Client: The target is a lysozyme inhibitor LprI family protein from Nostocales.

Target sequence: MNVCTQLSYQNADQKLNQVYQQLLPKLEKSRRQKLIFAQQAWIKFRDTSCEFEKSRYEQGSIVATVYLTCLEKTTKQRTQQLQEYLKPDP

Starting nanobody, numbered sequentially along the chain: QVQLQESGGGLVQAGDSLRLSCTTSGSTSGILRMGWFRQAPGEEREFGASITRRGSTDYADSVKGRFTISRDNAKNTVYLQMNSLKAEDTAVYYCAASNTSLFTTEEAFRYWGQGTQVTVSS

Consultant: All structures and binding effects discussed here are computed, not measured.

Client: What do the nanobody mutations L32→G and L102→E do together?

Consultant: Predicted binding is greatly reduced. In the parent, the best design so far, L32 in CDR1 rests against target Y9 and D13, and L102 in CDR3 against target N17 and Y20. The variant has no reliable pose. Removing one hydrophobic side chain and charging the other could each be costly.

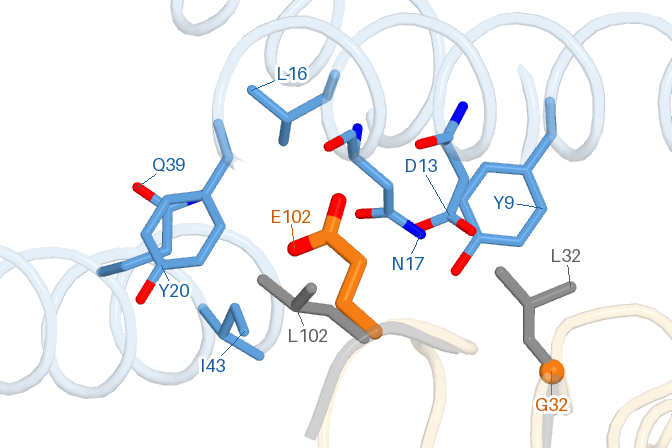
L32→G and L102→E overlaid on the parent's pose near target Y9, D13, N17 and Y20, with old side chains gray, new ones orange and target residues blue. Here and below, any dashes link polar atoms that lie close in one sampled model; the description keeps to bonds found in a majority of the models.

Client: What about R54→L with S101→H?

Consultant: The modelled interaction gets much weaker, with no dependable pose. R54 in CDR2 only grazes the target, while S101 in CDR3 hydrogen-bonds to target D13 and N17. Histidine may be too bulky there, though the mutations aren't tested separately.

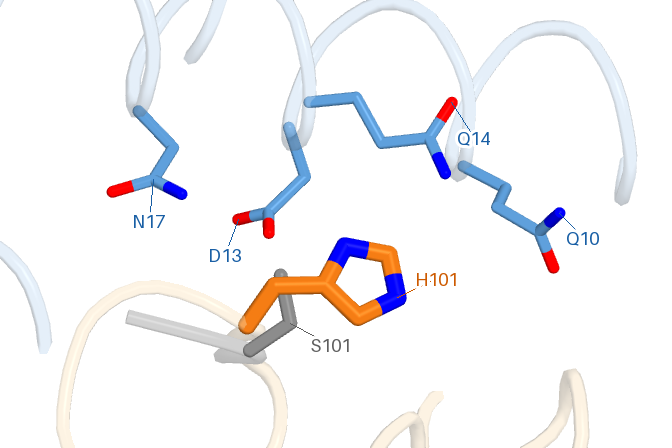
S101→H near target D13 and N17.

Client: And N99→L, in CDR3?

Consultant: It reduces predicted binding. Leucine keeps the backbone hydrogen bonds to target Y9 and R46, but replaces asparagine's bond to target Y67 with packing. CDR1 also loses contacts with target Y9 and L68, so the cost may lie in how the neighboring loop settles.

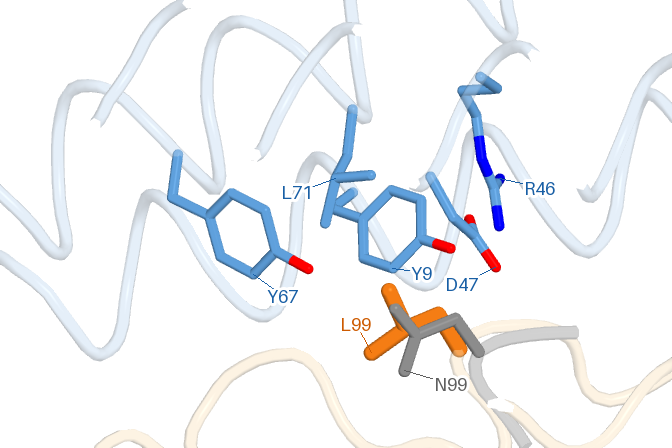
N99→L among target Y9, R46, D47 and Y67.

Client: How does G30→N with F103→I fare?

Consultant: Predicted binding is about the same, so the parent stays. In CDR1, position 30 trades a backbone bond to target Y9 for packing on target Y67. In CDR3, F103 spans target Y20, Q39, Q40 and I43, whereas isoleucine keeps only I43. A smaller hydrophobe may suffice, or the mutations may offset each other.

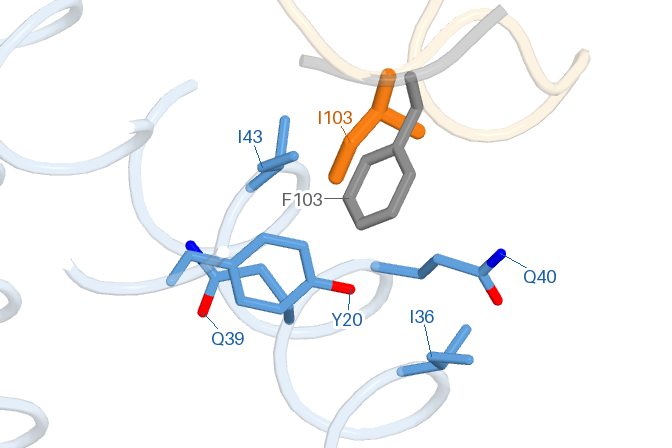
F103→I near target Y20, Q39, Q40 and I43.

Client: What happens with T100→Q?

Consultant: Predicted binding is improved, and this becomes the parent. Both side chains lie against target I43 from CDR3, so the contacts don't explain the gain. The longer, flexible glutamine may simply fit better.

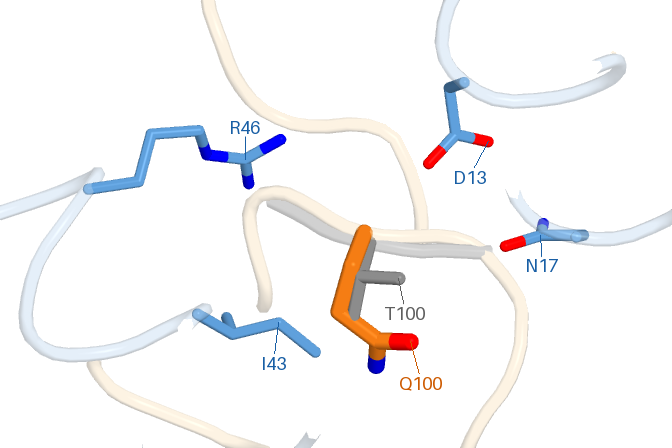
T100→Q near target D13, I43 and R46.

Client: On that parent, what about S29→A with N99→L?

Consultant: The modelled interaction gets stronger, and both mutations carry forward. A29 in CDR1 keeps serine's contact with target L68 and adds target A64, a nonpolar patch suited to a methyl group. L99 retains its backbone bonds, and nanobody G30 and S101 gain backbone bonds to target Q6 and D13, respectively. N99→L alone was unfavorable earlier, but the parent has changed too, so alanine can't take sole credit.

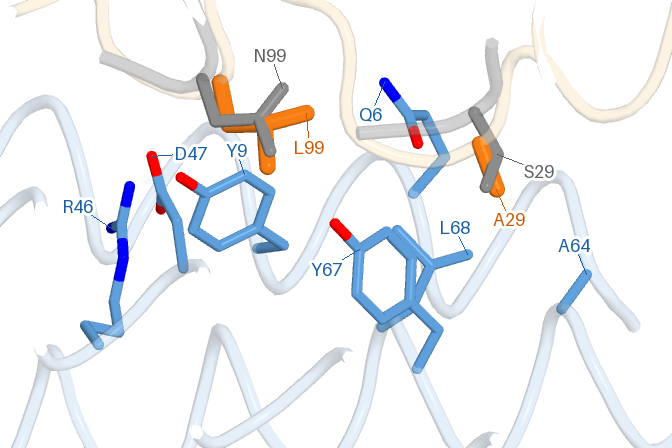
S29→A and N99→L near target Y9, R46, D47, A64 and L68.

Client: And L99→K with F103→S?

Consultant: Predicted binding falls sharply, and no pose is trustworthy. Lysine would bring positive charge near target R46, while serine gives up the ring that covers target Y20 and I43. Either could be responsible.

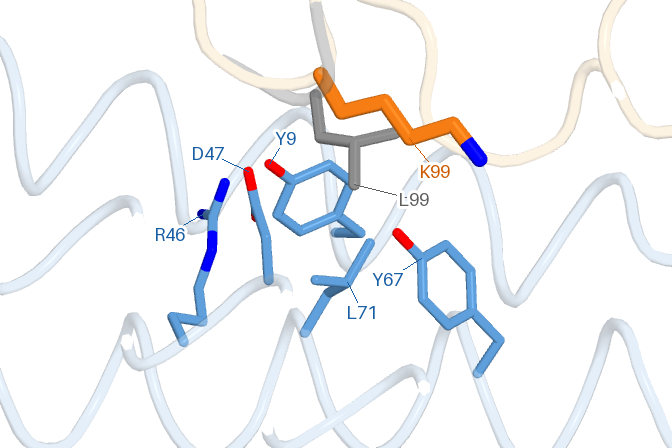
L99→K near target Y9, R46 and D47.

Client: What does G30→R do?

Consultant: It weakens the modelled interaction. Glycine's backbone bond to target Q6 gives way to packing on target Y67 and L71, but arginine's charge lands near target K54. That repulsion probably outweighs the packing. Nanobody A29 also loses its contacts.

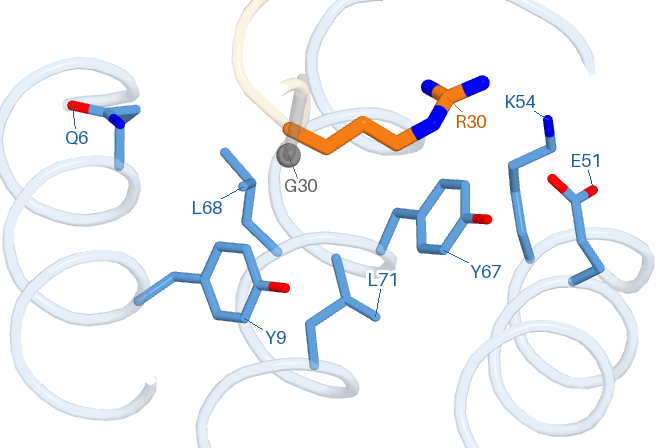
G30→R near target K54, Y67 and L71.

Client: How about L102→Y?

Consultant: Predicted binding is essentially unchanged, and leucine stays. Tyrosine lies against the same target residues, N17, Y20 and Q21. There seems to be room for a ring, but no reward for it.

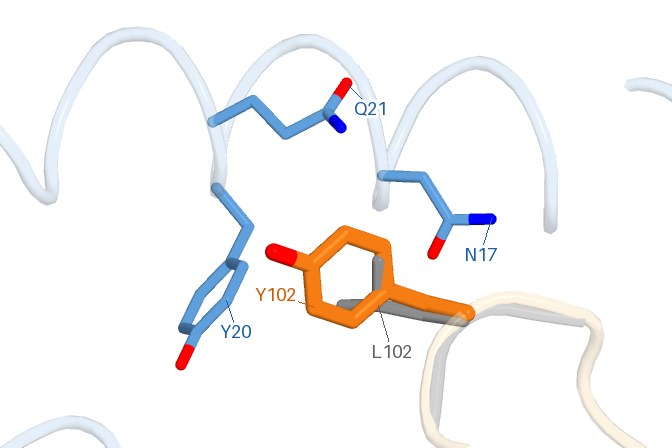
L102→Y beside target N17, Y20 and Q21.

Client: And R110→E, in CDR3?

Consultant: The modelled interaction becomes far weaker. R110 forms a salt bridge with target E51. Glutamate loses it and sits near target D47, so attraction likely turns into repulsion on this acidic stretch of helix.

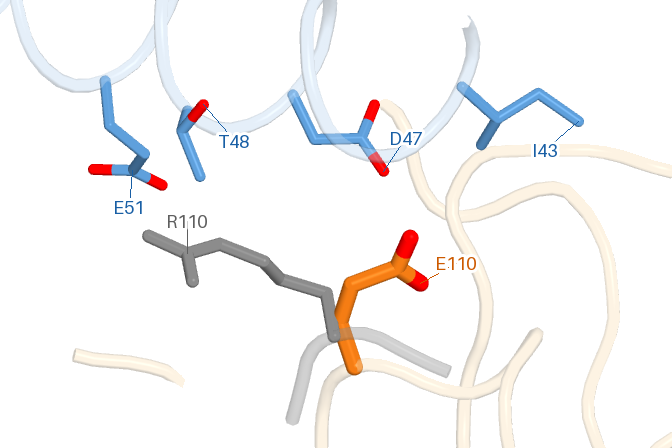
R110→E near target D47 and E51.

Client: What comes of G30→W?

Consultant: This trial improves predicted binding and supplies the new parent. In place of glycine's backbone bond to target Q6, tryptophan packs against target A64 and Y67, and nanobody L99 gains contact with target L71. A29 loses its packing, as it did with arginine, but a broad, uncharged ring plausibly covers this patch without repelling target K54.

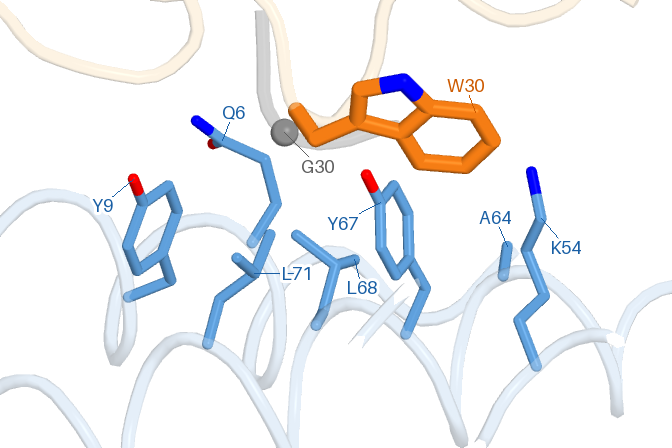
G30→W near target K54, A64, Y67 and L71.

Client: What about E107→K with Y111→N, both in CDR3?

Consultant: Predicted binding drops steeply. Position 107 only brushes target K44 before and after, and asparagine loses Y111's faint contact with target Y67. Those changes explain little. However, nanobody W30 and L99 lose packing on target A64 and Y67, respectively, so the mutations may disturb how the loops are held.

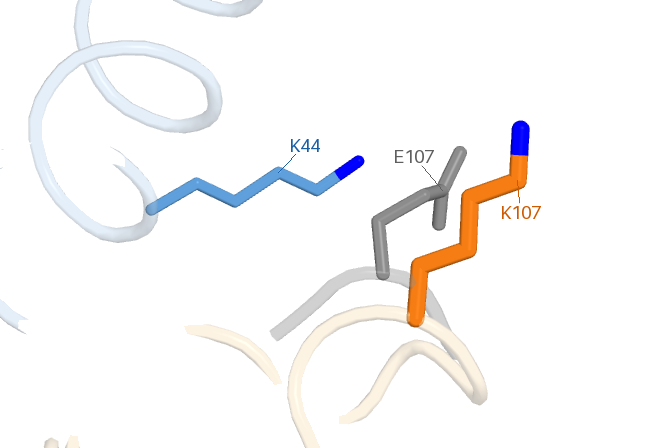
E107→K near target K44.

Client: And L32→R?

Consultant: The modelled interaction is much weaker. Leucine packs on target Y9, Q10 and D13. Arginine still reaches them and hydrogen-bonds to Q10, yet nanobody R53, S101 and L102 each lose a contact. The longer, charged side chain may unsettle its neighbors.

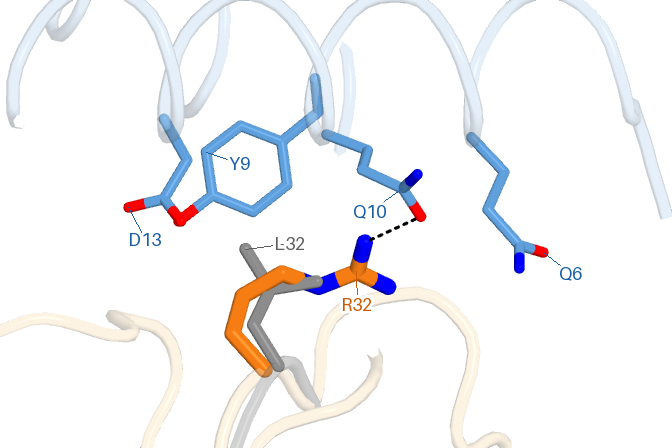
L32→R among target Y9, Q10 and D13.

Client: What if L99→N restores the original residue?

Consultant: Predicted binding hardly moves, so the parent keeps leucine. Asparagine exchanges packing on target Y67 and L71 for hydrogen bonds to target D47 and Y67. The backbone bonds to target Y9 and R46 persist, suggesting they matter more here than the choice between these side chains.

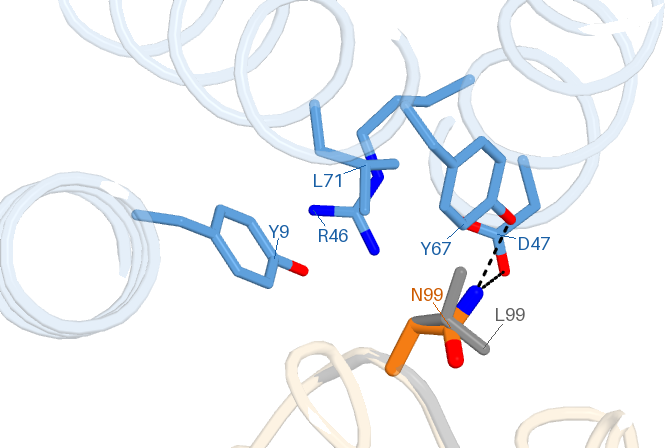
L99→N among target Y9, R46, D47, Y67 and L71.

Client: How do A29→I and L102→D fare together?

Consultant: Predicted binding is reduced. Isoleucine packs on target N2, Q6 and L68, where alanine makes scant contact. Aspartate hydrogen-bonds to target Q21 but gives up leucine's packing on target Y20. Losing that nonpolar cover is a plausible cause, though not an isolated one.

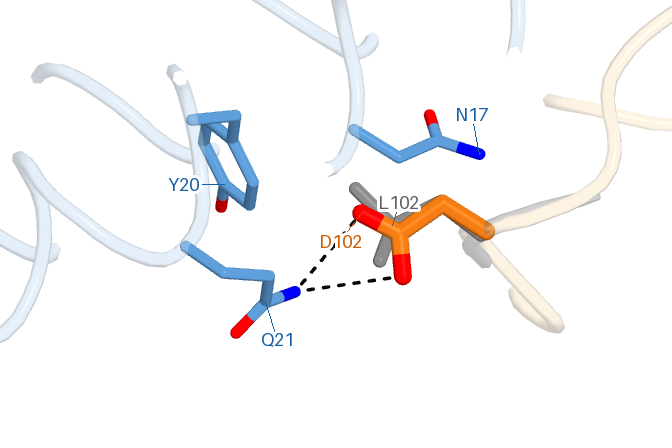
L102→D beside target N17, Y20 and Q21.

Client: What does F103→N do?

Consultant: It greatly weakens the modelled interaction. Phenylalanine's packing on target Y20, Q39, Q40 and I43 disappears, and asparagine makes no lasting contact. Nanobody T105 and L99 also lose bonds to target Q40 and R46, respectively. With the isoleucine trial, this suggests that a hydrophobic side chain here anchors CDR3.

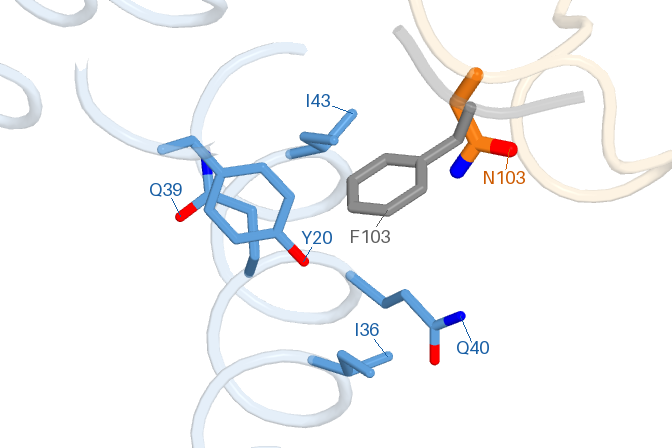
F103→N near target Y20, Q39, Q40 and I43.

Client: And Q100→F?

Consultant: Predicted binding is strongly reduced. Phenylalanine keeps glutamine's contact with target I43 and adds target L16, so the contacts alone don't account for it. A rigid ring may fit poorly between the polar target residues D13 and R46.

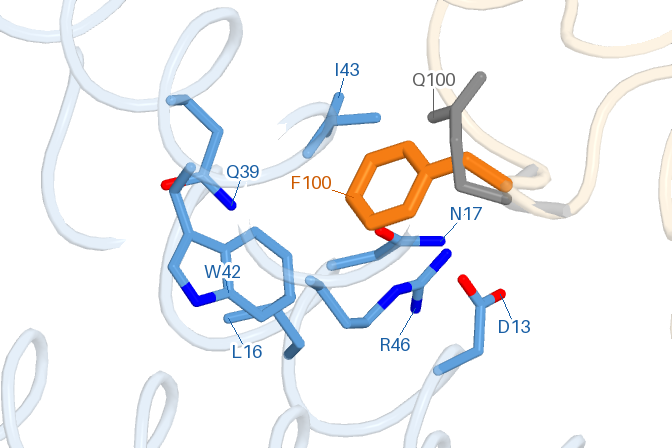
Q100→F among target D13, L16, I43 and R46.

Client: What about L99→T with T105→D?

Consultant: The modelled interaction stays about as strong, and neither mutation is kept. Threonine preserves the backbone bonds and swaps packing on target Y67 and L71 for hydrogen bonds to target R46 and D47. At 105 in CDR3, aspartate maintains the bond to target Q40.

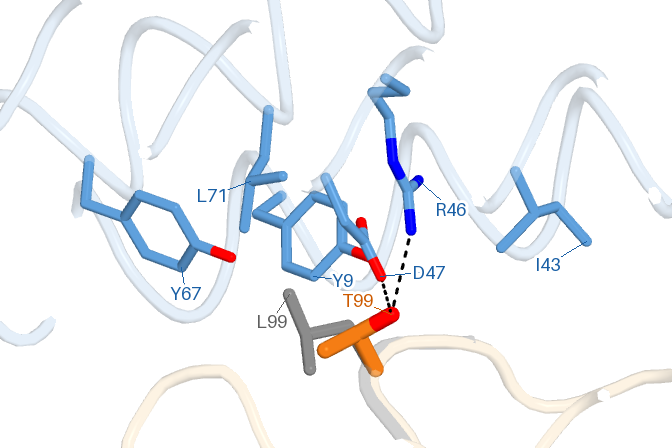
L99→T near target Y9, R46 and D47.

Client: And L99→F with R110→G?

Consultant: There is a large loss in predicted binding. Phenylalanine retains leucine's backbone bonds and much of its packing, though not on target L71. Glycine removes the salt bridge to target E51. Given R110→E, that is the likelier cause, but the ring may contribute.

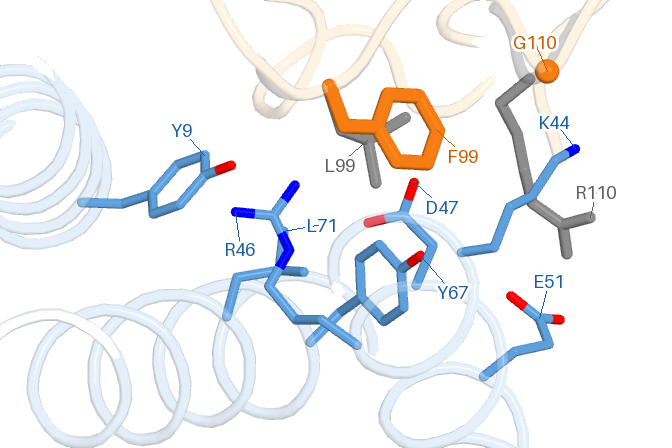
L99→F and R110→G near target D47, E51, Y67 and L71.

Client: Which design comes out best overall?

Consultant: The one carrying S29→A, G30→W, N99→L and T100→Q. Its predicted binding is greatly improved over the start, and its interface is modelled with confidence.

Final sequence: QVQLQESGGGLVQAGDSLRLSCTTSGSTAWILRMGWFRQAPGEEREFGASITRRGSTDYADSVKGRFTISRDNAKNTVYLQMNSLKAEDTAVYYCAASLQSLFTTEEAFRYWGQGTQVTVSS

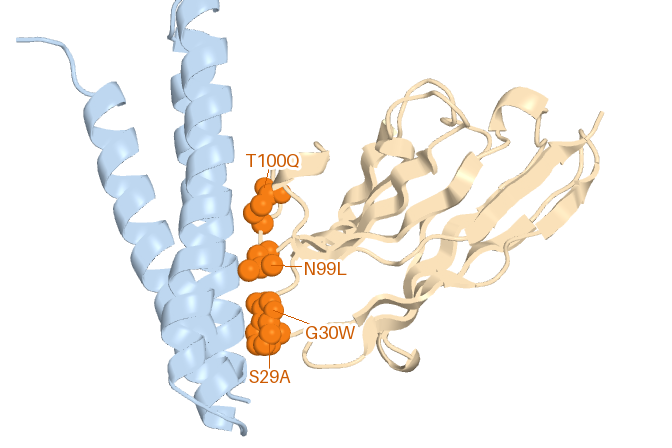
The final complex, with the target pale blue, the nanobody pale orange and side chains that differ from the start as orange spheres.

Client: So what does this target want from a binder?

Consultant: The predictions favor CDR3 lying along the target's helices, supported by CDR1. In the nanobody, they favor a hydrophobic anchor at 103 against target Y20 and I43, arginine at 110 for target E51, tryptophan at 30 over target A64 and Y67, and leucine at 32 against target Y9.

Position 100 does best with glutamine, and 102 accepts leucine or tyrosine. Position 99 bonds through its backbone to target Y9 and R46, and can take leucine, asparagine or apparently threonine, depending on its neighbors. Serine at 101 and a hydrogen-bonding side chain at 105 look worth keeping, though neither is tested alone.

The predictions disfavor arginine at 30 or 32, phenylalanine at 100, a small polar residue at 103 and negative charge at 110. Paired mutations also suggest caution with acids at 102 and with changing 107 and 111 together.